Client: What surface does this nanobody cover on its target, a fimbrial protein from Burkholderia pseudomallei? Numbering is sequential along each chain.

Target: GATAFDISVSCDEYAGNVVTSFEHGPTANENGNLDVEDPNDGQSATGVQIQLVNGDVSPIKVGDLSTMKTVPVEASTPTPIPFFARYYATGKSGAGKVRTHVTFVIQML

Starting binder: DVQLQASGGGSVQAGGSLRLSCVASQNLSSINTVGWYRQVPGSQRERVALIFEDDISYAGSVEGRFTISRDNAKNSIYLQMNNLKPEDSAVYYCRAFKDTYYWGQGTQVTVSS

Structure prediction before any mutation:
Amino acid sequence: GATAFDISVSCDEYAGNVVTSFEHGPTANENGNLDVEDPNDGQSATGVQIQLVNGDVSPIKVGDLSTMKTVPVEASTPTPIPFFARYYATGKSGAGKVRTHVTFVIQML
Amino acid sequence: DVQLQASGGGSVQAGGSLRLSCVASQNLSSINTVGWYRQVPGSQRERVALIFEDDISYAGSVEGRFTISRDNAKNSIYLQMNNLKPEDSAVYYCRAFKDTYYWGQGTQVTVSS
């Protein structure tokens, strides 16, 4: 299955549109997904990546702003922006621990 | 533009049940993700339950007590809330995720001990 999480945005005086972007960092890969950390420690899952997905279930390619959604926000009103994280199989999967990370930036449009 | 109208809130004693309804202005069969959030005054709106494609996600605090469902023929989203607790008191908002993210108007749920 997939895990839902929210990034909540609250702007004091700004009302308008925002976009979340996930930055290409050490865990980001050529598929636009995130790699499992510590892949050779004997305890980590194998044959899988973590795919981020927008609230409407459209795929995210990490580092590619064109795959992100624009979200309207109101001033001084926290707005949760939902995302999903799901496993993306790259071959024969091996059970184990899954840990990954990514940096995000909120841009006011 | 998707418009959402939530209803079914009210007052109930702890242990009771309520069923929330949300009617959409557009055909729900074209919308992959729908759900419910709730807000206690002074706090952020928090996710309660989402339907996304063939999957459902519940917040841990409501799992086993709440059931989300959708009826595409009636353009409706439901939240069956059983074994209600005072901490479930909140304004409940339905939400749809299409080209952007849409909120319904809130419906108040009050659970007294």
């Amino acid at each position: 299955g997939a895990t839902a999480f929210d990034i909540s945005v609250s702007c004091d005086e700004y009302a308008g549109n925002v976009v979340t972007s996930f930055e290409h960092g050490p865990t980001a890969n050529e598929n636009g997904n995130l790699d499992v950390e510590d892949p050779n420690d004997g305890q980590s899952a194998t044959g899988v990546q973590i795919q981020l997905v927008n609230g409407d279930v459209s795929p995210i390619k990490v580092g590619d702003l064109s795959t992100m959604k624009t979200v309207p926000v109101e001033a001084s009103t926290p707005t949760p922006i939902p995302f999903f994280a799901r496993y993306y199989a790259t071959g024969k999967s091996g059970a184990g621990k899954v840990r990954t990370h990514v940096t995000f930036v909120i841009q006011m449009l | 533009d998707v418009q959402l109208q939530a209803s079914g809130g009210g007052s109930v004693q702890a242990g009771g049940s309520l069923r929330l309804s949300c009617v959409a202005s557009q055909n729900l069969s074209s919308i992959n993700t729908v759900g419910w959030y709730r807000q206690v005054p002074g706090s952020q709106r928090e996710r309660v339950a989402l339907i996304f494609e063939d999957d459902i996600s519940y917040a841990g605090s409501v799992e086993g007590r709440f059931t989300i469902s959708r009826d595409n023929a009636k353009n409706s989203i439901y939240l069956q809330m059983n074994n209600l607790k005072p901490e479930d008191s909140a304004v409940y908002y339905c939400r749809a995720f299409k080209d952007t993210y849409y909120w319904g108007q809130g419906t108040q749920v009050t659970v007294s001990s």

Consultant: It covers several strands and neighboring loops, including the target's nonpolar Ala4, Val57, Pro80, Pro82 and Phe84, exposed backbone at Gly55, and acidic Asp6. All structures and outcomes here are computed, not measured.

Client: Binder Tyr101, in CDR3, touches target Gly55, Val71 and Pro82 and hydrogen-bonds to the Gly55 backbone. What is the predicted consequence of Tyr101Arg?

Consultant: Decline. Arginine trades those contacts for target Pro72, and its charge probably suits this patch poorly. The starting design remains our baseline.

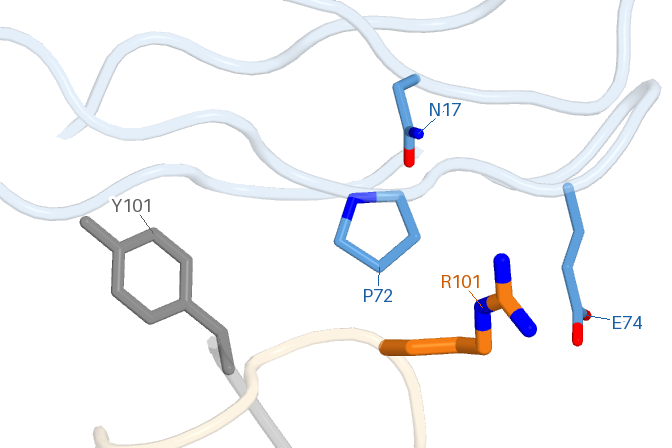
Tyr101Arg, with the old binder laid onto the new pose, shows the old side chain in gray, the new in orange, and target Asn17, Pro72 and Glu74 in blue. Only one of the repeated predictions is pictured each time, with dashes for its possible hydrogen bonds; some don't hold up in repeat predictions, and the text doesn't count them.

Client: Would Tyr101Trp, at the same spot, count as affinity-maturing?

Consultant: Yes, predicted affinity rises, and this mutant becomes the baseline. Tryptophan rests on target Gly55 and Pro82 without the hydrogen bond, so its broad ring may compensate through fit.

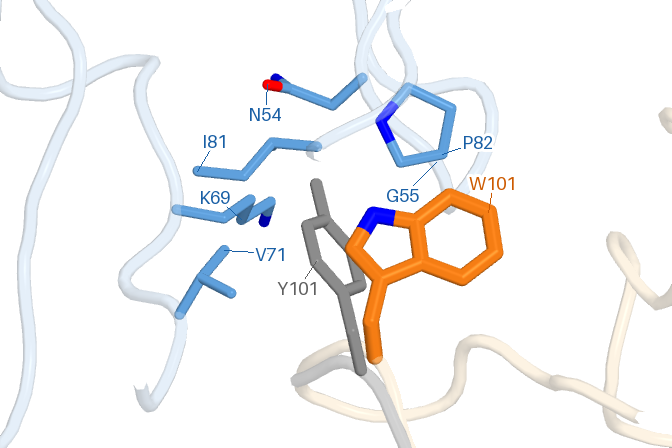
Tyr101Trp is shown near target Gly55, Val71 and Pro82.

Client: Is Trp101Ile, replacing that ring, likely to make the binder stickier?

Consultant: No, predicted binding is about unchanged, so tryptophan stays. Isoleucine meets target Val71 and Pro82, suggesting that another nonpolar shape can serve.

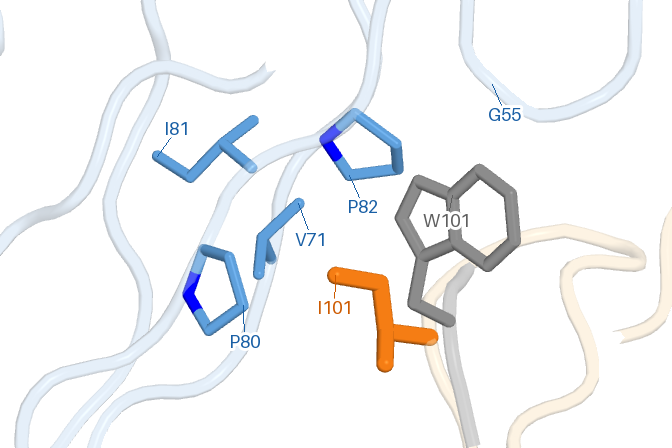
Trp101Ile is shown near target Val71 and Pro82.

Client: Binder Lys98, in CDR3, has no steady target contact. True or false: Lys98Glu would outperform the baseline.

Consultant: True, as modelled, and it carries forward. Glutamate only grazes target Asp56, itself acidic, so direct contact doesn't explain the gain. Elsewhere, binder Arg95 now reaches target Pro82, and binder Trp101 reaches target Phe84.

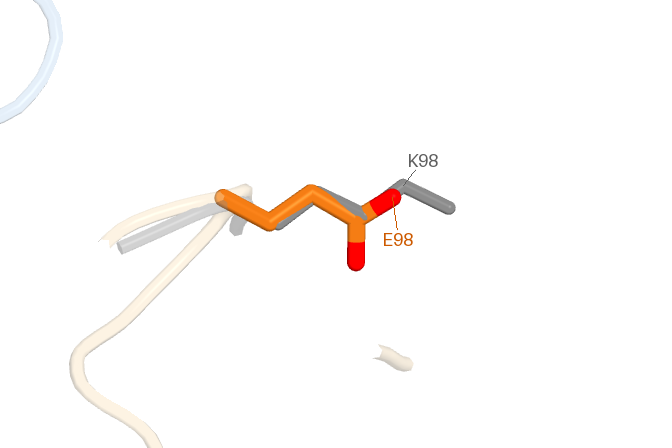
Lys98Glu is shown with no target residue close enough to draw.

Client: Binder Leu50, in CDR2, lies against target Phe84. Is Leu50Val enhancing, neutral or detrimental?

Consultant: Neutral in the predictions, so leucine stays. Valine keeps that contact, which apparently tolerates a shorter nonpolar side chain.

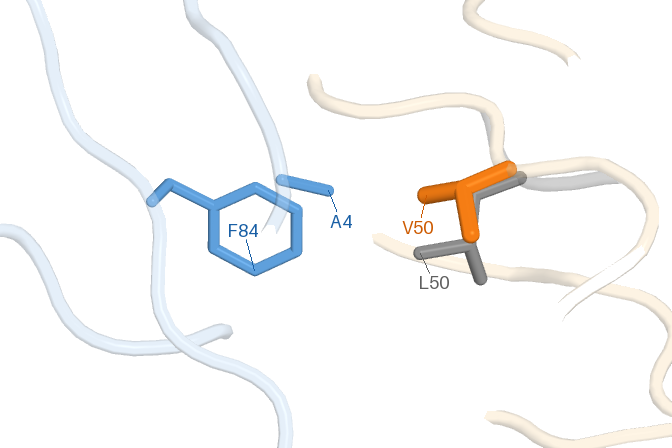
Leu50Val is shown near target Ala4 and Phe84.

Client: Binder Phe97, in CDR3, covers target Gly55, Asp56 and Lys69. How would you sum up Phe97Lys?

Consultant: A large predicted decline, so phenylalanine stays. No reliable bound arrangement emerges. Losing a flat ring and putting positive charge near target Lys69 may both hurt.

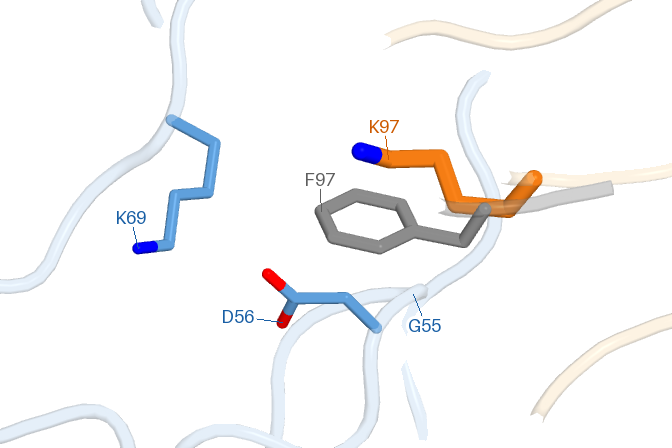
Phe97Lys is shown with target Gly55, Asp56 and Lys69.

Client: Would Phe97Trp, on that same patch, mature affinity?

Consultant: No, it sharply erodes predicted affinity and is dropped. Tryptophan touches target Gly55, Asp56 and Pro82, while binder Phe52 loses target Val53 and Val57. The larger ring may shift CDR2 away.

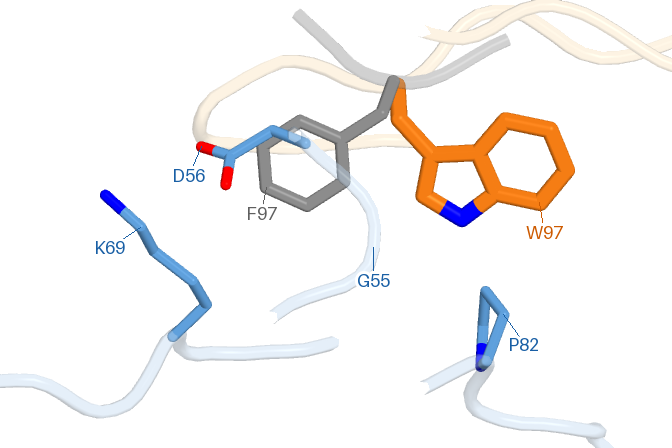
Phe97Trp is shown near target Gly55, Asp56 and Pro82.

Client: Binder Trp101 now contacts target Gly55, Pro82 and Phe84. Is Trp101Tyr likely to be stickier?

Consultant: No, it is predicted to be far less sticky, so tryptophan stays. Tyrosine touches target Val71 and Pro82, and binder Asp99 comes close to target Asp56. Repulsion between those acids may contribute.

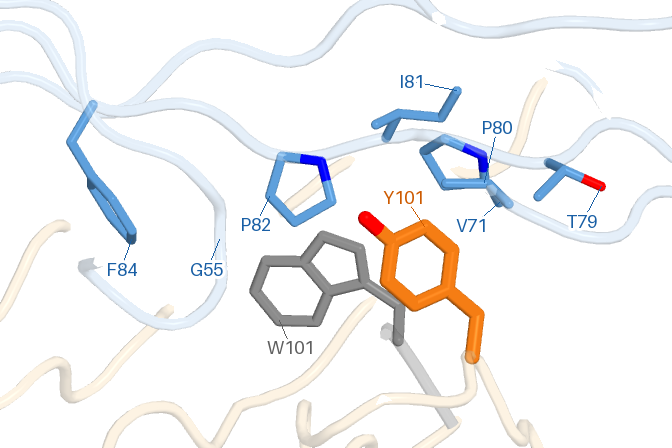
Trp101Tyr is shown near target Gly55, Val71, Pro82 and Phe84.

Client: In CDR2, binder Leu50 touches target Phe84, while binder Ser57 has no steady partner. True or false: Leu50Met with Ser57Ile would outperform the baseline.

Consultant: True, by prediction, and both carry forward. Methionine keeps target Phe84, while isoleucine adds contact with target Ala4 and Phe84, plausibly burying more nonpolar surface. This mutant alone cannot divide the credit.

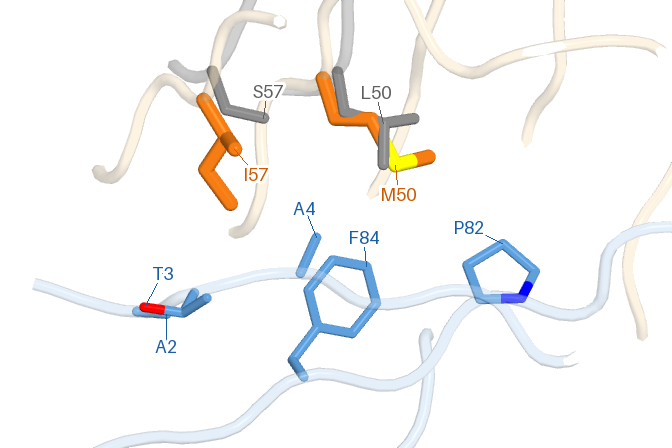
Leu50Met and Ser57Ile are shown near target Ala4 and Phe84.

Client: How would you classify Met50Leu, which restores leucine beside target Phe84?

Consultant: Neutral for predicted affinity, so methionine stays. Leucine makes the same contact, which points to Ser57Ile as the source of the preceding gain.

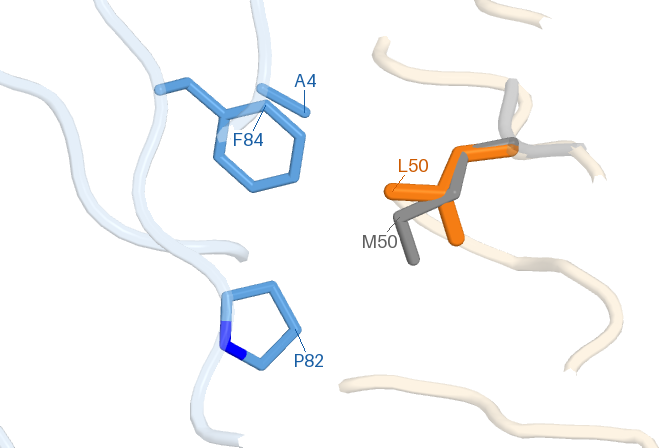
Met50Leu is shown near target Ala4, Pro82 and Phe84.

Client: Binder Phe52, in CDR2, nestles among target Ala2, Val53, Val57 and Phe84, and binder Glu98 brushes target Asp56. Briefly, what follows from Phe52His with Glu98Arg?

Consultant: A steep predicted decline, leaving the baseline unchanged. The binder finds no dependable placement. A polar ring among nonpolar neighbors, the charge reversal, or both could be responsible.

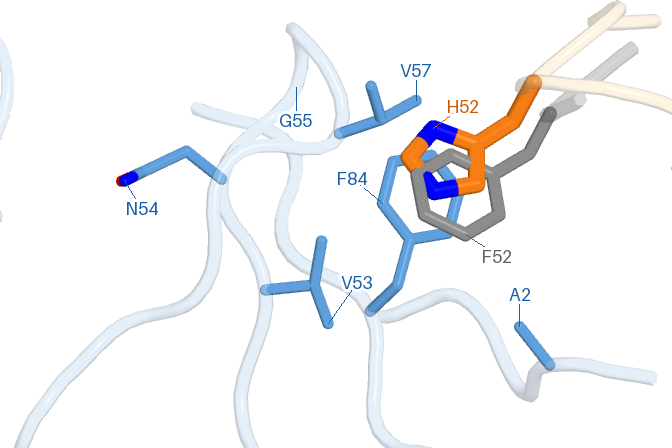
Phe52His is shown with target Ala2, Val53, Val57 and Phe84.

Client: Binder Asp55, in CDR2, touches target Gly1 and Ala2, hydrogen-bonding to the latter's backbone. Binder Trp101 covers target Gly55, Pro82 and Phe84. Would Asp55Ser with Trp101Ile mature affinity?

Consultant: No, predicted affinity falls greatly, and neither is kept. No trustworthy complex emerges. Isoleucine's earlier tolerance casts suspicion on losing the aspartate, but the baseline has since changed, so the cause stays uncertain.

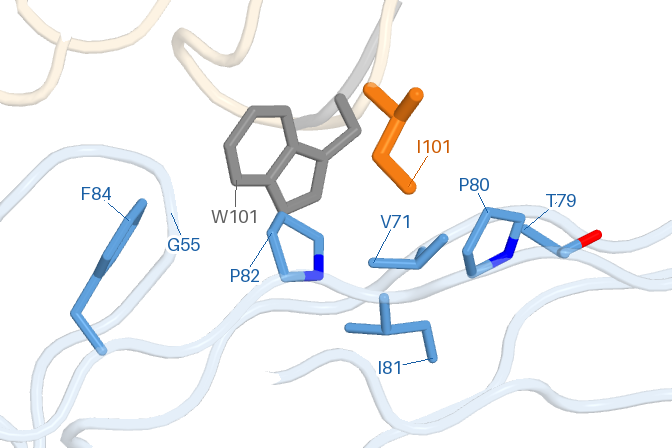
Trp101Ile is shown with target Gly55, Pro82 and Phe84.

Client: Is Phe52Leu, replacing the ring among target Ala2, Val53, Val57 and Phe84, likely to be stickier?

Consultant: No, expected binding is about the same, and phenylalanine stays. Leucine retains target Val57 and Phe84, which may be enough for a wholly nonpolar side chain.

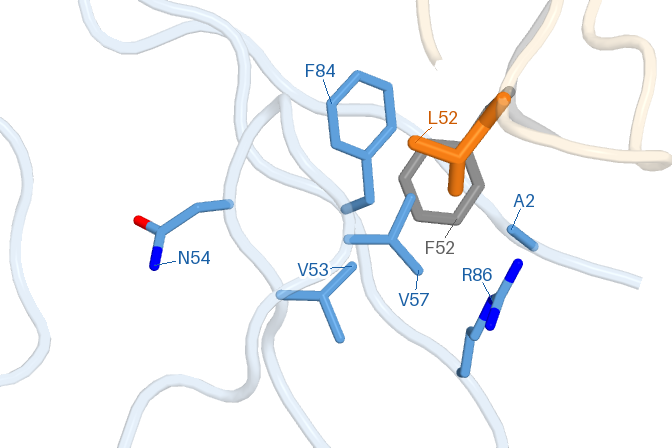
Phe52Leu is shown near target Val57 and Phe84.

Client: Binder Thr33, in CDR1, touches target Gly55 and Phe84 and hydrogen-bonds to the Gly55 backbone. Binder Ile57 meets target Ala4 and Phe84. True or false: Thr33His with Ile57His would outperform the baseline.

Consultant: False, it is predicted to underperform badly and is discarded. Its placement is too uncertain to read contacts from. Histidine could crowd the threonine's site or be too polar for the isoleucine's.

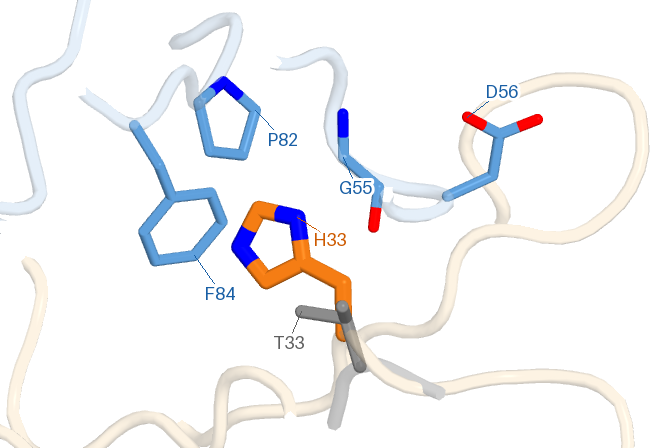
Thr33His is shown with target Gly55 and Phe84.

Client: Binder Asn32, in CDR1, touches target Val57. Binder Arg95, in CDR3, hydrogen-bonds to the backbone of target Pro80 and lies against Pro82. How does Asn32Ser with Arg95Lys classify?

Consultant: Detrimental, as computed, so the baseline holds. Serine only skims target Gly55, Asp56 and Val57, while lysine preserves arginine's contacts. Binder Gln44 also loses its hydrogen bond to target Ser8, though other contacts form. Looser CDR1 packing may matter, but neither replacement is isolated.

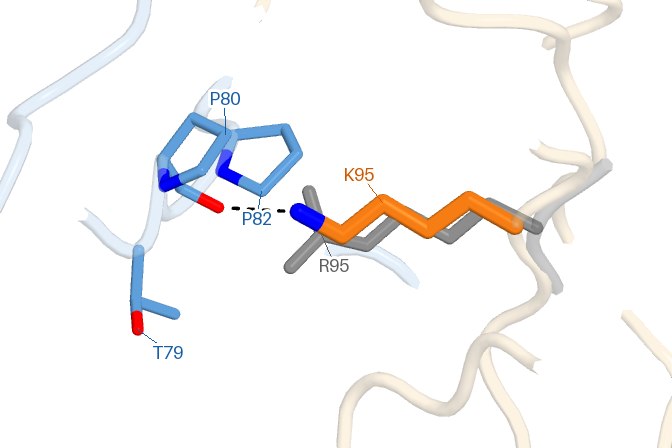
Arg95Lys is shown near target Thr79, Pro80 and Pro82.

Client: Phe52Tyr adds a hydroxyl to the ring among target Ala2, Val53, Val57 and Phe84. Your prediction?

Consultant: Decline. Phenylalanine stays, although tyrosine keeps those contacts, reaches target Gly55 and hydrogen-bonds to the backbone of target Asn54. Stripping water from the hydroxyl may cost more than that bond returns.

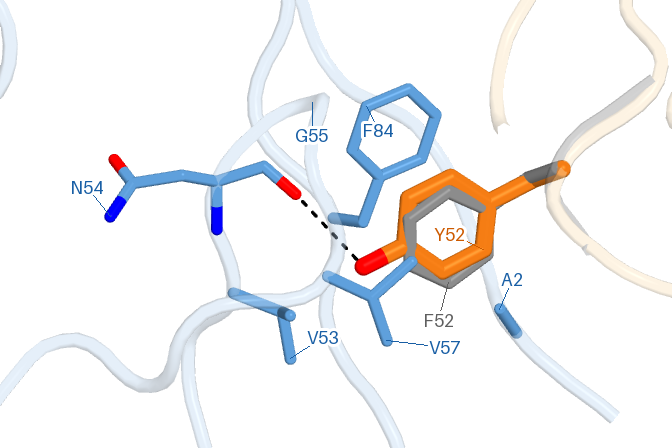
Phe52Tyr is shown near target Asn54, Gly55, Val57 and Phe84.

Client: Would Trp101Leu, replacing the ring over target Gly55, Pro82 and Phe84, be affinity-maturing?

Consultant: No, it severely erodes predicted affinity, so tryptophan stays. Leucine touches target Val71 and Pro82, just as the tolerated isoleucine does, so those contacts don't explain it. Side-chain shape or the changed baseline may matter, and binder Thr33, Gln44 and Asp55 also lose contacts.

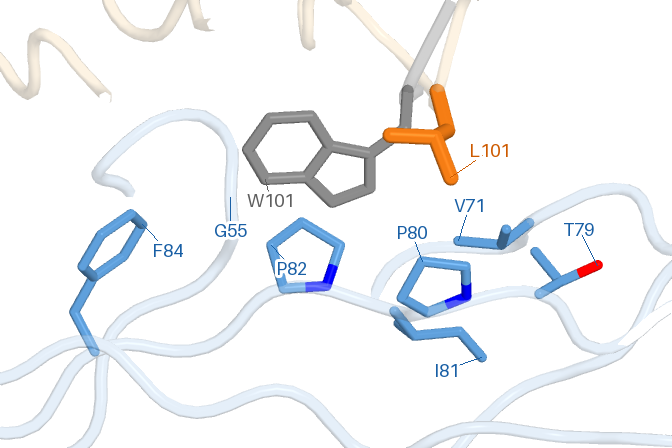
Trp101Leu is shown near target Val71, Pro82 and Phe84.

Client: Which design comes out best overall?

Consultant: The one carrying Leu50Met, Ser57Ile, Lys98Glu and Tyr101Trp. It has a confidently modelled interface and is predicted to bind far better than the start.

Final binder: DVQLQASGGGSVQAGGSLRLSCVASQNLSSINTVGWYRQVPGSQRERVAMIFEDDIIYAGSVEGRFTISRDNAKNSIYLQMNNLKPEDSAVYYCRAFEDTWYWGQGTQVTVSS

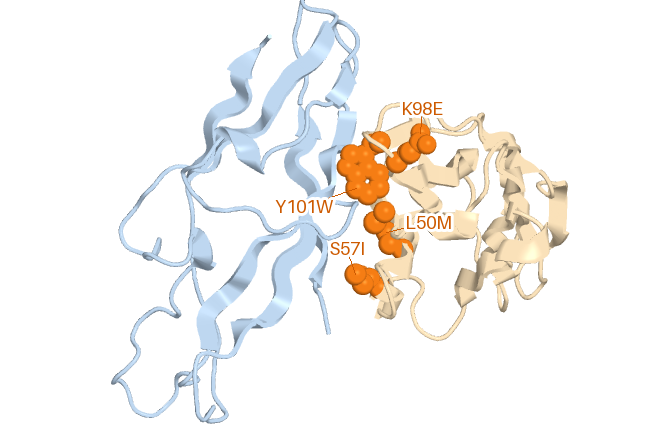
The final complex shows the target in pale blue, the binder in pale orange and the changed side chains as orange spheres.

Client: So what does this target want from a binder?

Consultant: The predictions favor well-fitted nonpolar cover around target Phe84, Pro82 and the Gly55 loop. On the binder, that means isoleucine at 57, phenylalanine at 97, phenylalanine or leucine at 52, and tryptophan at 101, where isoleucine ties in an earlier baseline. Position 50 accepts leucine, valine or methionine, and glutamate beats lysine at 98 for unclear reasons.

The favored design also keeps backbone hydrogen bonds from binder Thr33, Asp55, Arg95 and Thr100 to the target, while framework Tyr37 and Arg47 engage target Asp6, though none of these is tested alone.

The predictions argue against lysine or tryptophan at binder 97, tyrosine at 52, and arginine, tyrosine or leucine at 101. Histidines at 33, 52 and 57 are suspect, but appear only in paired replacements. On this surface, fit seems to count for more than extra bulk or an added hydrogen bond.